The target was the tail assembly chaperone from Weaselvirus.

Target sequence: MIKVSEVAEEVRRLAKASPYFQYEAPGDSCKYLEEKDGERVGSCIVGQALVNLGLDKDTISKYEYESAYAVLQETCEVDSMTLLEWVDFVQDEQDAGRPWENCVFLADIKRSEDEY

Starting minibinder: MKTEEDLYKEFMKEWKKRVKAENEKIAKYKFASDKERKAAEFAIQSMVFNALFPPYAQAVKELKAAQ

A model of the two together, with the target as the first chain:
């Protein structure tokens, strides 16, 4: 079973690989999957992380337009509530249009404040 | 020896410092709405990040090149 800590690590890796990327969320929330050349692939940063970690795409598709908080609670081992909230925050900032490295940075700022 | 983590913590500290100073400046202004005040705060966070990220990224690049 995929761990939330593994999702957070993959999200960070994706953001560091494309730090200036700005995801265009359809409407008010991201899509986890999209079609590219007839194949379903990860779309938003969380969707890409889940696909890269091997979560079944039919399972992911059940949660389209659900928060990362909800998806990870239902599909992953929650080994850290702090990291669950961290991933959810990254998704929110991505959906607001911030570049990926900025999203991760702000999530790290928020996490550092919550640990006091 | 400075690590990549040390550089990131310094970046975070400087970002927090700069954002706090800018937020104190806008606290003196009368915004037309709460929405406009929050938009200004969002813009400040992005502006400060954009100013501080390139020198941070360059420092990380130089650290990795020295390894």

All structures and binding effects described here were computed, not measured.

## Round 1: Glu4 and Phe53

The predicted grip of the Glu4→Ala + Phe53→Trp variant loosened sharply, leaving the starting design as the current lead. In the binder, Glu4 on helix 1 had only grazed target Lys16, whereas Phe53 on helix 2 had rested against target Pro19, Tyr20 and Glu101. The variant could not be placed reliably. Tryptophan may have been too bulky, but the two changes were not separated.

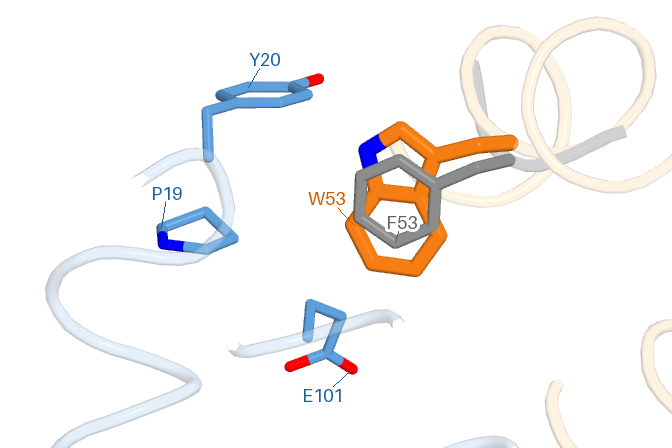
Phe53→Trp overlaid on the earlier pose, with the old side chain gray, the new one orange, and target Pro19, Tyr20 and Glu101 blue. Here and below, any dashes link polar atoms that lie close in one sampled model; some don't hold up in repeat predictions, and the text doesn't count them.

## Round 2: Lys16

Lys16→Asp weakened predicted affinity and was dropped. This helix 1 lysine had lain against target Ile109 and hydrogen-bonded to Ser112. No dependable binding mode emerged for the aspartate variant, whose short, negative side chain probably suited this partly acidic stretch poorly.

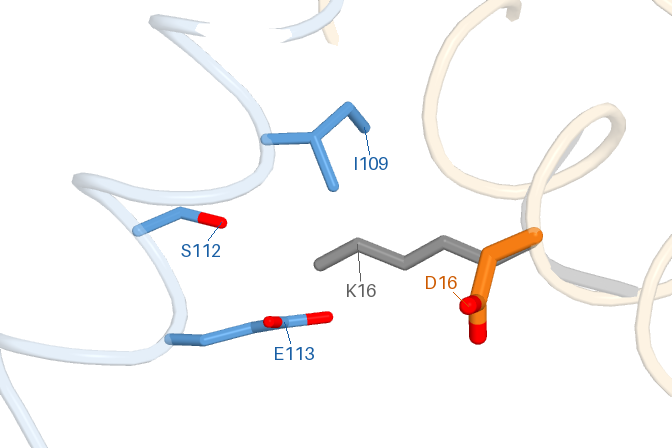
Lys16→Asp overlaid on the earlier pose, with target Ile109, Ser112 and Glu113.

## Round 3: Met47

After Met47→Arg, the binder was expected to bind tighter, and it became the current lead. Neither side chain at this helix 2 position touched the target consistently, so the contacts did not explain the gain.

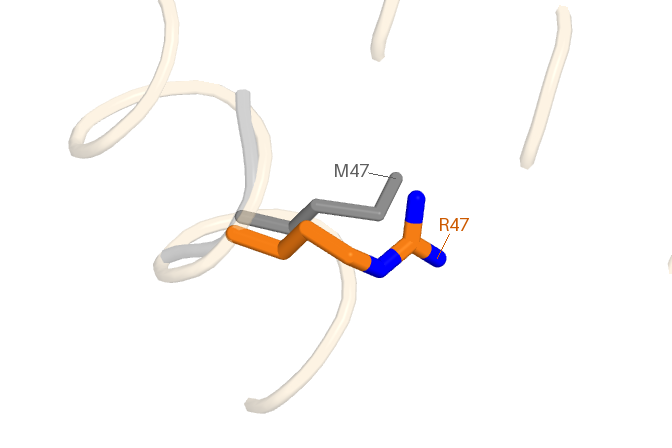
Met47→Arg, with no target residue near enough to be drawn.

## Round 4: Phe11 and Trp15

Phe11→Arg + Trp15→Phe was predicted to bind far more loosely than the current lead and was discarded. Both original helix 1 rings had covered target Phe105, with the tryptophan also reaching Leu106 and Ile109. The variant's placement was uncertain. Adding a charge while shrinking a ring plausibly left this hydrophobic patch poorly covered.

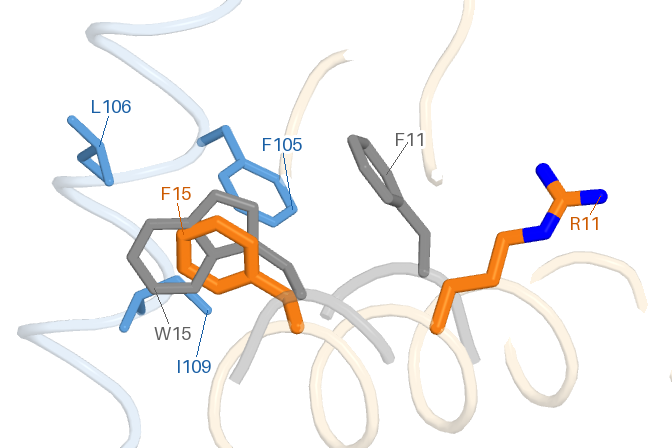
Phe11→Arg + Trp15→Phe overlaid on the earlier pose, with target Phe105, Leu106 and Ile109.

## Round 5: Phe11, Ser46 and Phe49

With Phe11→Arg + Ser46→Asp + Phe49→Tyr, the modelled grip loosened greatly, and the current lead stood. On helix 2, Asp46 replaced serine's hydrogen bond to target Arg98 with a salt bridge and added a hydrogen bond to target Asn102. However, binder Arg11 only brushed target Phe105, and Tyr49 kept target Asn102 and Phe105 but lost Glu101.

Binder Phe53 also left target Tyr20 and Glu101 for Phe105, while binder Tyr56 and Ala59 met Tyr20. This suggested that helix 2 had shifted.

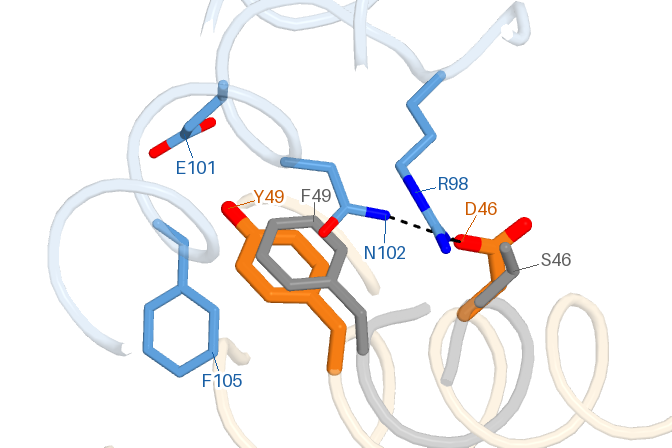
Ser46→Asp + Phe49→Tyr, with target Arg98, Glu101, Asn102 and Phe105.

## Round 6: Phe42 and Ser46

Phe42→Arg + Ser46→Asp greatly improved predicted affinity, and both changes were carried forward. Phe42 on helix 2 had leaned on target Ala96 and Arg98. Arginine stayed against Arg98, despite their like charges, and formed a salt bridge with target Glu93. Binder Asp46 again paired with target Arg98 and hydrogen-bonded to Asn102. Matching opposite charges probably drove the gain, although neither change was tested alone.

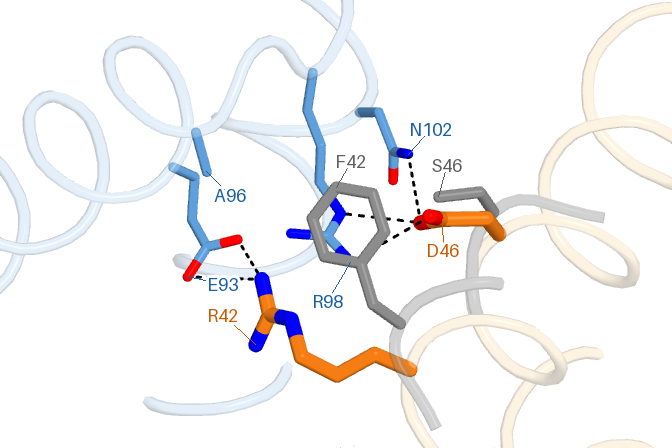
Phe42→Arg + Ser46→Asp, with target Glu93, Ala96, Arg98 and Asn102.

## Round 7: Trp15

After Trp15→Phe, the binder was expected to bind more loosely, so tryptophan stayed. Phenylalanine still reached target Phe105, Leu106 and Ile109, but binder Asp46 lost its hydrogen bond to target Asn102. The smaller ring may have buried less of the hydrophobic surface.

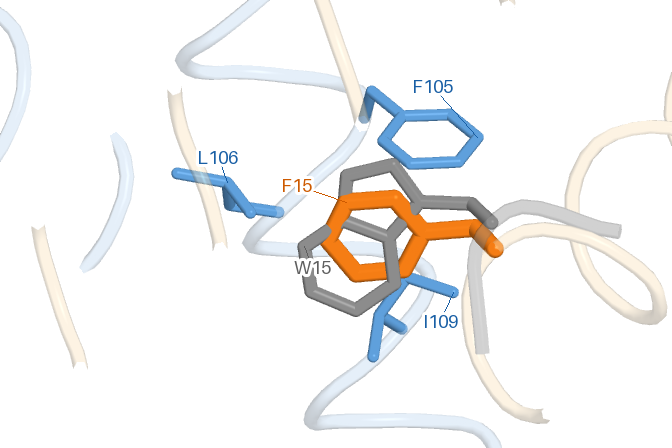
Trp15→Phe, with target Phe105, Leu106 and Ile109.

## Round 8: Tyr8, Phe11 and Trp15

Tyr8→Arg + Phe11→Met + Trp15→Phe was computed to be much looser than the current lead and was rejected. Tyr8 on helix 1 had contacted target Phe105 and Asp108, hydrogen-bonding to the latter. Arginine formed salt bridges with target Glu101 and Asp108, but gave up Phe105 and approached the target's positive Arg12.

Binder Met11 and Phe15 kept their predecessors' partners, while Asp46 lost its bond to target Asn102. The new salt bridges apparently could not offset the reduced aromatic cover.

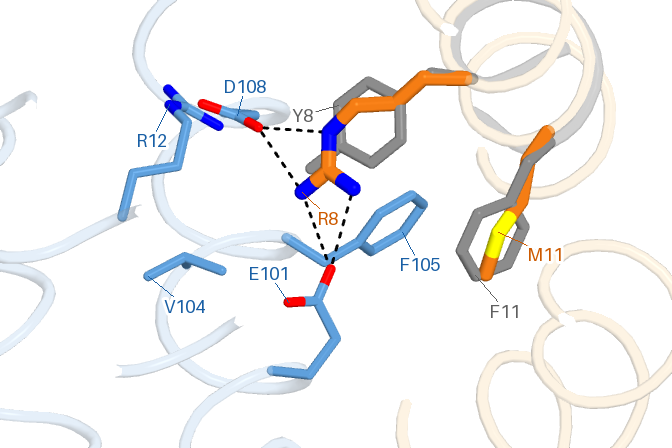
Tyr8→Arg + Phe11→Met, with target Arg12, Glu101, Val104, Phe105 and Asp108.

## Round 9: Arg42 and Phe53

The predicted grip of the Arg42→Glu + Phe53→Pro variant loosened severely, and neither change was kept. No reliable complex emerged. Glutamate would be expected to repel target Glu93, the arginine's former partner. Proline removed the ring that had met target Pro19, Tyr20 and Glu101, and may have distorted helix 2.

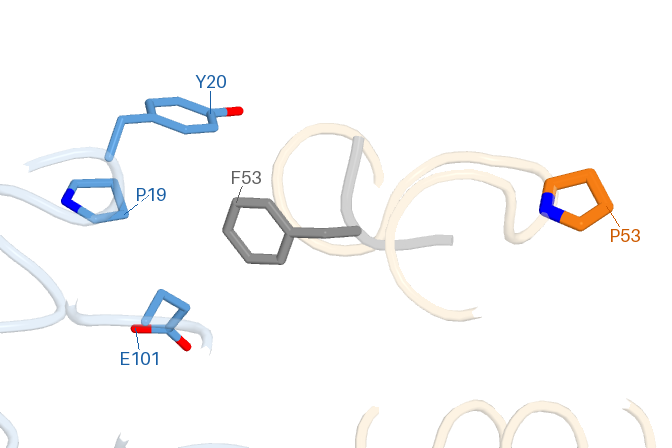
Phe53→Pro overlaid on the earlier pose, with target Pro19, Tyr20 and Glu101.

## Round 10: Phe11 and Phe49

Phe11→Arg + Phe49→Tyr greatly weakened predicted affinity and was set aside. Binder Tyr49 gained a hydrogen bond to the backbone of target Asn102 but lost Glu101, and Arg11 scarcely reached target Phe105. Binder Phe53 moved from target Pro19 and Tyr20 to Phe105, and Asp46 lost its bond to target Asn102. These losses seemed to outweigh the added bond.

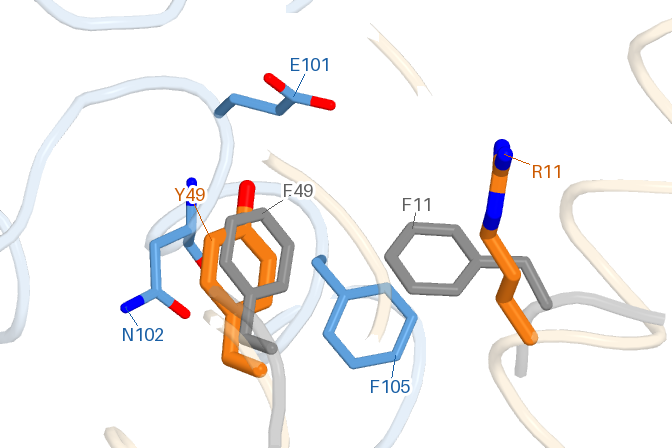
Phe11→Arg + Phe49→Tyr, with target Glu101, Asn102 and Phe105.

## Round 11: Phe11

After Phe11→Arg alone, the binder was expected to bind far more loosely, and the current lead was retained. Contact between position 11 and target Phe105 nearly vanished, and binder Phe53 again abandoned target Pro19 and Tyr20 for Phe105. This change therefore sufficed for a large loss in this background, perhaps because arginine surrendered aromatic packing without finding a charged partner.

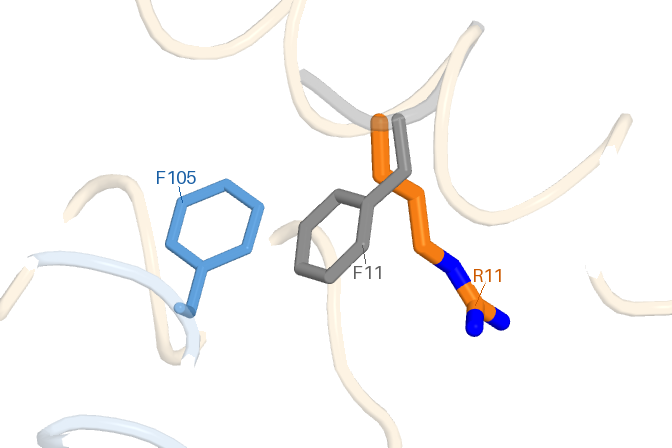
Phe11→Arg, with target Phe105.

## Round 12: Phe11 and Asp46

Phe11→Tyr + Asp46→Arg was modelled as far looser than the current lead and was dropped. Its binding mode was unresolved. Arginine probably turned the salt bridge with target Arg98 into a repulsion, but the effect of adding a hydroxyl near target Phe105 could not be judged separately.

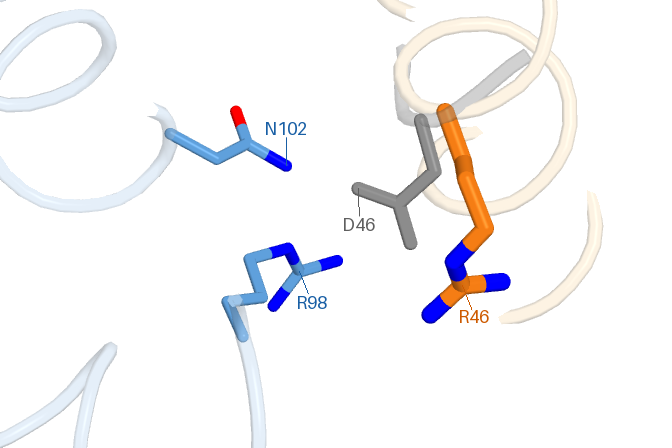
Asp46→Arg overlaid on the earlier pose, with target Arg98 and Asn102.

## Round 13: Ala66

The computed grip of the Ala66→Gln variant neither tightened nor loosened appreciably, and alanine stayed. Consistent with this, neither residue made lasting contact with the target from the far end of helix 2.

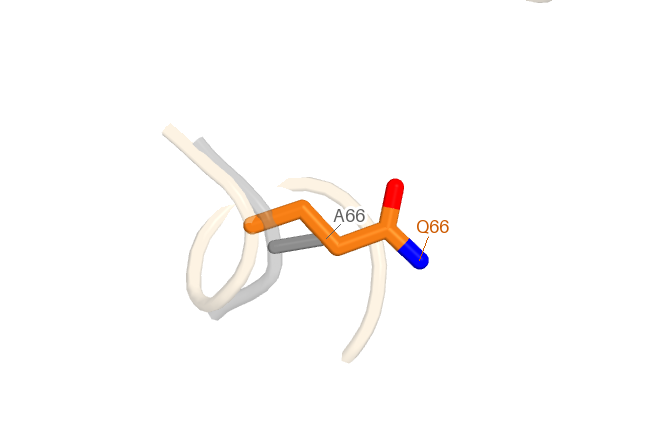
Ala66→Gln, with no target residue near enough to be drawn.

## Round 14: Trp15, Lys16 and Arg42

Trp15→Glu + Lys16→Leu + Arg42→Ile sharply weakened predicted affinity and was discarded. The variant had no trustworthy placement. Glutamate put a charge where tryptophan had covered target Phe105, Leu106 and Ile109, while leucine and isoleucine could not reproduce the polar bonds to target Ser112 and Glu93. Any of these could have contributed.

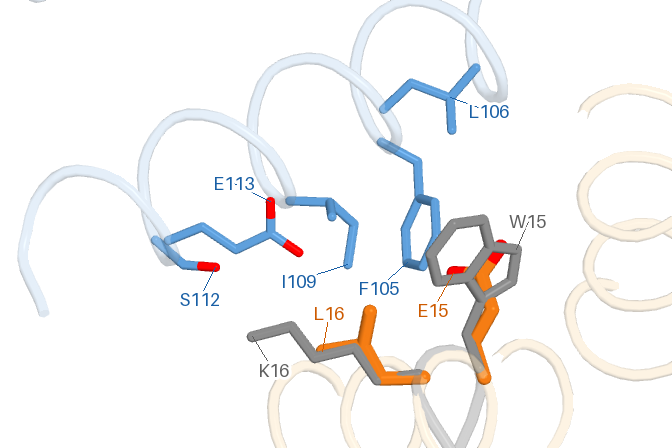
Trp15→Glu + Lys16→Leu overlaid on the earlier pose, with target Phe105, Leu106, Ile109, Ser112 and Glu113.

## Round 15: Arg42, Phe49 and Tyr56

After Arg42→Lys + Phe49→Tyr + Tyr56→Met, all on helix 2, much looser binding was predicted, and the current lead held. Arg42 had paired with target Glu93, Phe49 had covered target Glu101, Asn102 and Phe105, and Tyr56 had lacked a steady partner. The changes preserved the charge at 42 and the ring at 49, and without a reliable complex the loss remained unexplained.

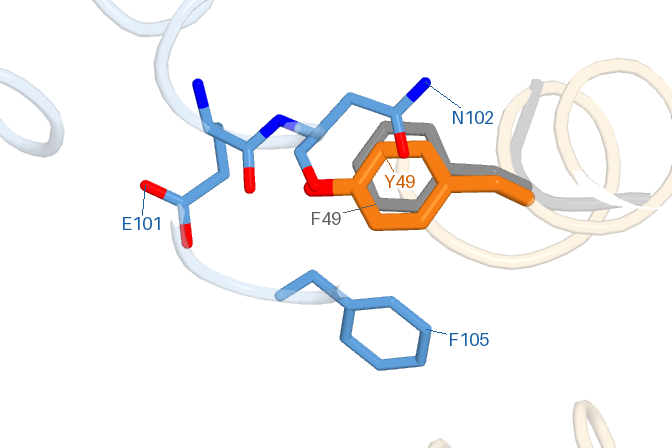
Phe49→Tyr overlaid on the earlier pose, with target Glu101, Asn102 and Phe105.

## Round 16: Phe11, Phe49 and Ala57

Phe11→Arg + Phe49→Tyr + Ala57→Leu was predicted to bind tighter than the current lead and replaced it. Binder Arg11 now lay against target Phe105 and formed a salt bridge with Glu101. Binder Tyr49 kept phenylalanine's contacts and added hydrogen bonds to target Glu101 and the Asn102 backbone, although Asp46 lost its bond to Asn102.

Only Ala57→Leu distinguished this variant from round 10, so it accounted for the reversal in this background. Alanine had made no steady contact, and leucine merely grazed target Tyr20. It may have acted indirectly, seating helix 2 so that binder Phe53 stayed on target Pro19 and Tyr20.

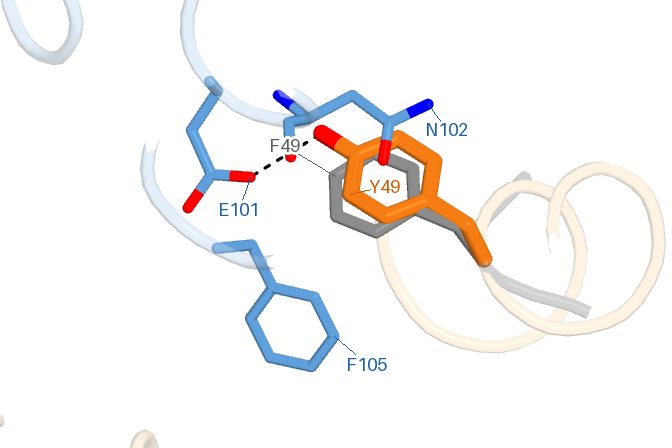
Phe49→Tyr, with target Glu101, Asn102 and Phe105.

## The best design

The round 16 design was the best overall, with predicted binding far stronger than at the start. It carried Phe11→Arg + Phe42→Arg + Ser46→Asp + Met47→Arg + Phe49→Tyr + Ala57→Leu.

Final sequence: MKTEEDLYKERMKEWKKRVKAENEKIAKYKFASDKERKAAERAIQDRVYNALFPPYLQAVKELKAAQ

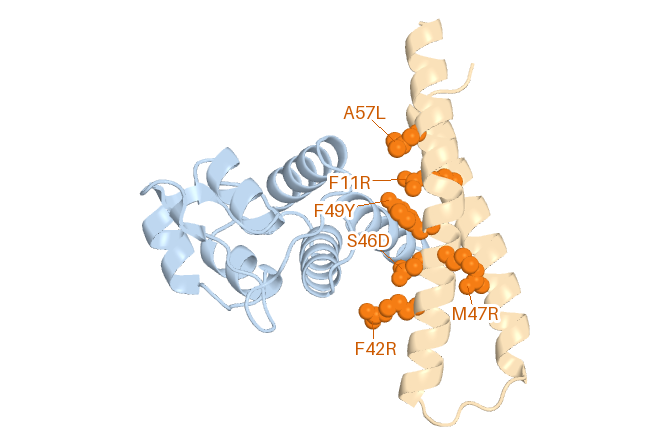
The final complex, with the target pale blue, the binder pale orange, and side chains that differ from the start as orange spheres.

## What the predictions favored

The predictions favored large hydrophobic side chains over target Phe105, Leu106 and Ile109, supplied by binder Tyr8, Met12 and Trp15, with Phe53 against the target's Pro19–Tyr20 loop. Around this core, binder Lys16 bonded to target Ser112, and binder Glu4 paired with target Lys16. Target Arg98 was best met by binder Gln45 and an acidic residue at 46, together with Arg42, although the latter's salt bridge to target Glu93 was not evident in the final complex. Binder Arg47 helped without steady contact.

Arg11 and Tyr49 in the binder were favored only alongside Leu57, when both engaged target Glu101; otherwise, variants keeping both phenylalanines fared better. The predictions argued against a smaller ring at binder position 15, aspartate at 16 and unsupported arginine at 11. Less certainly, because these came in combinations, they also disfavored reversing the charge at 42 or 46 and replacing Tyr8 or Phe53.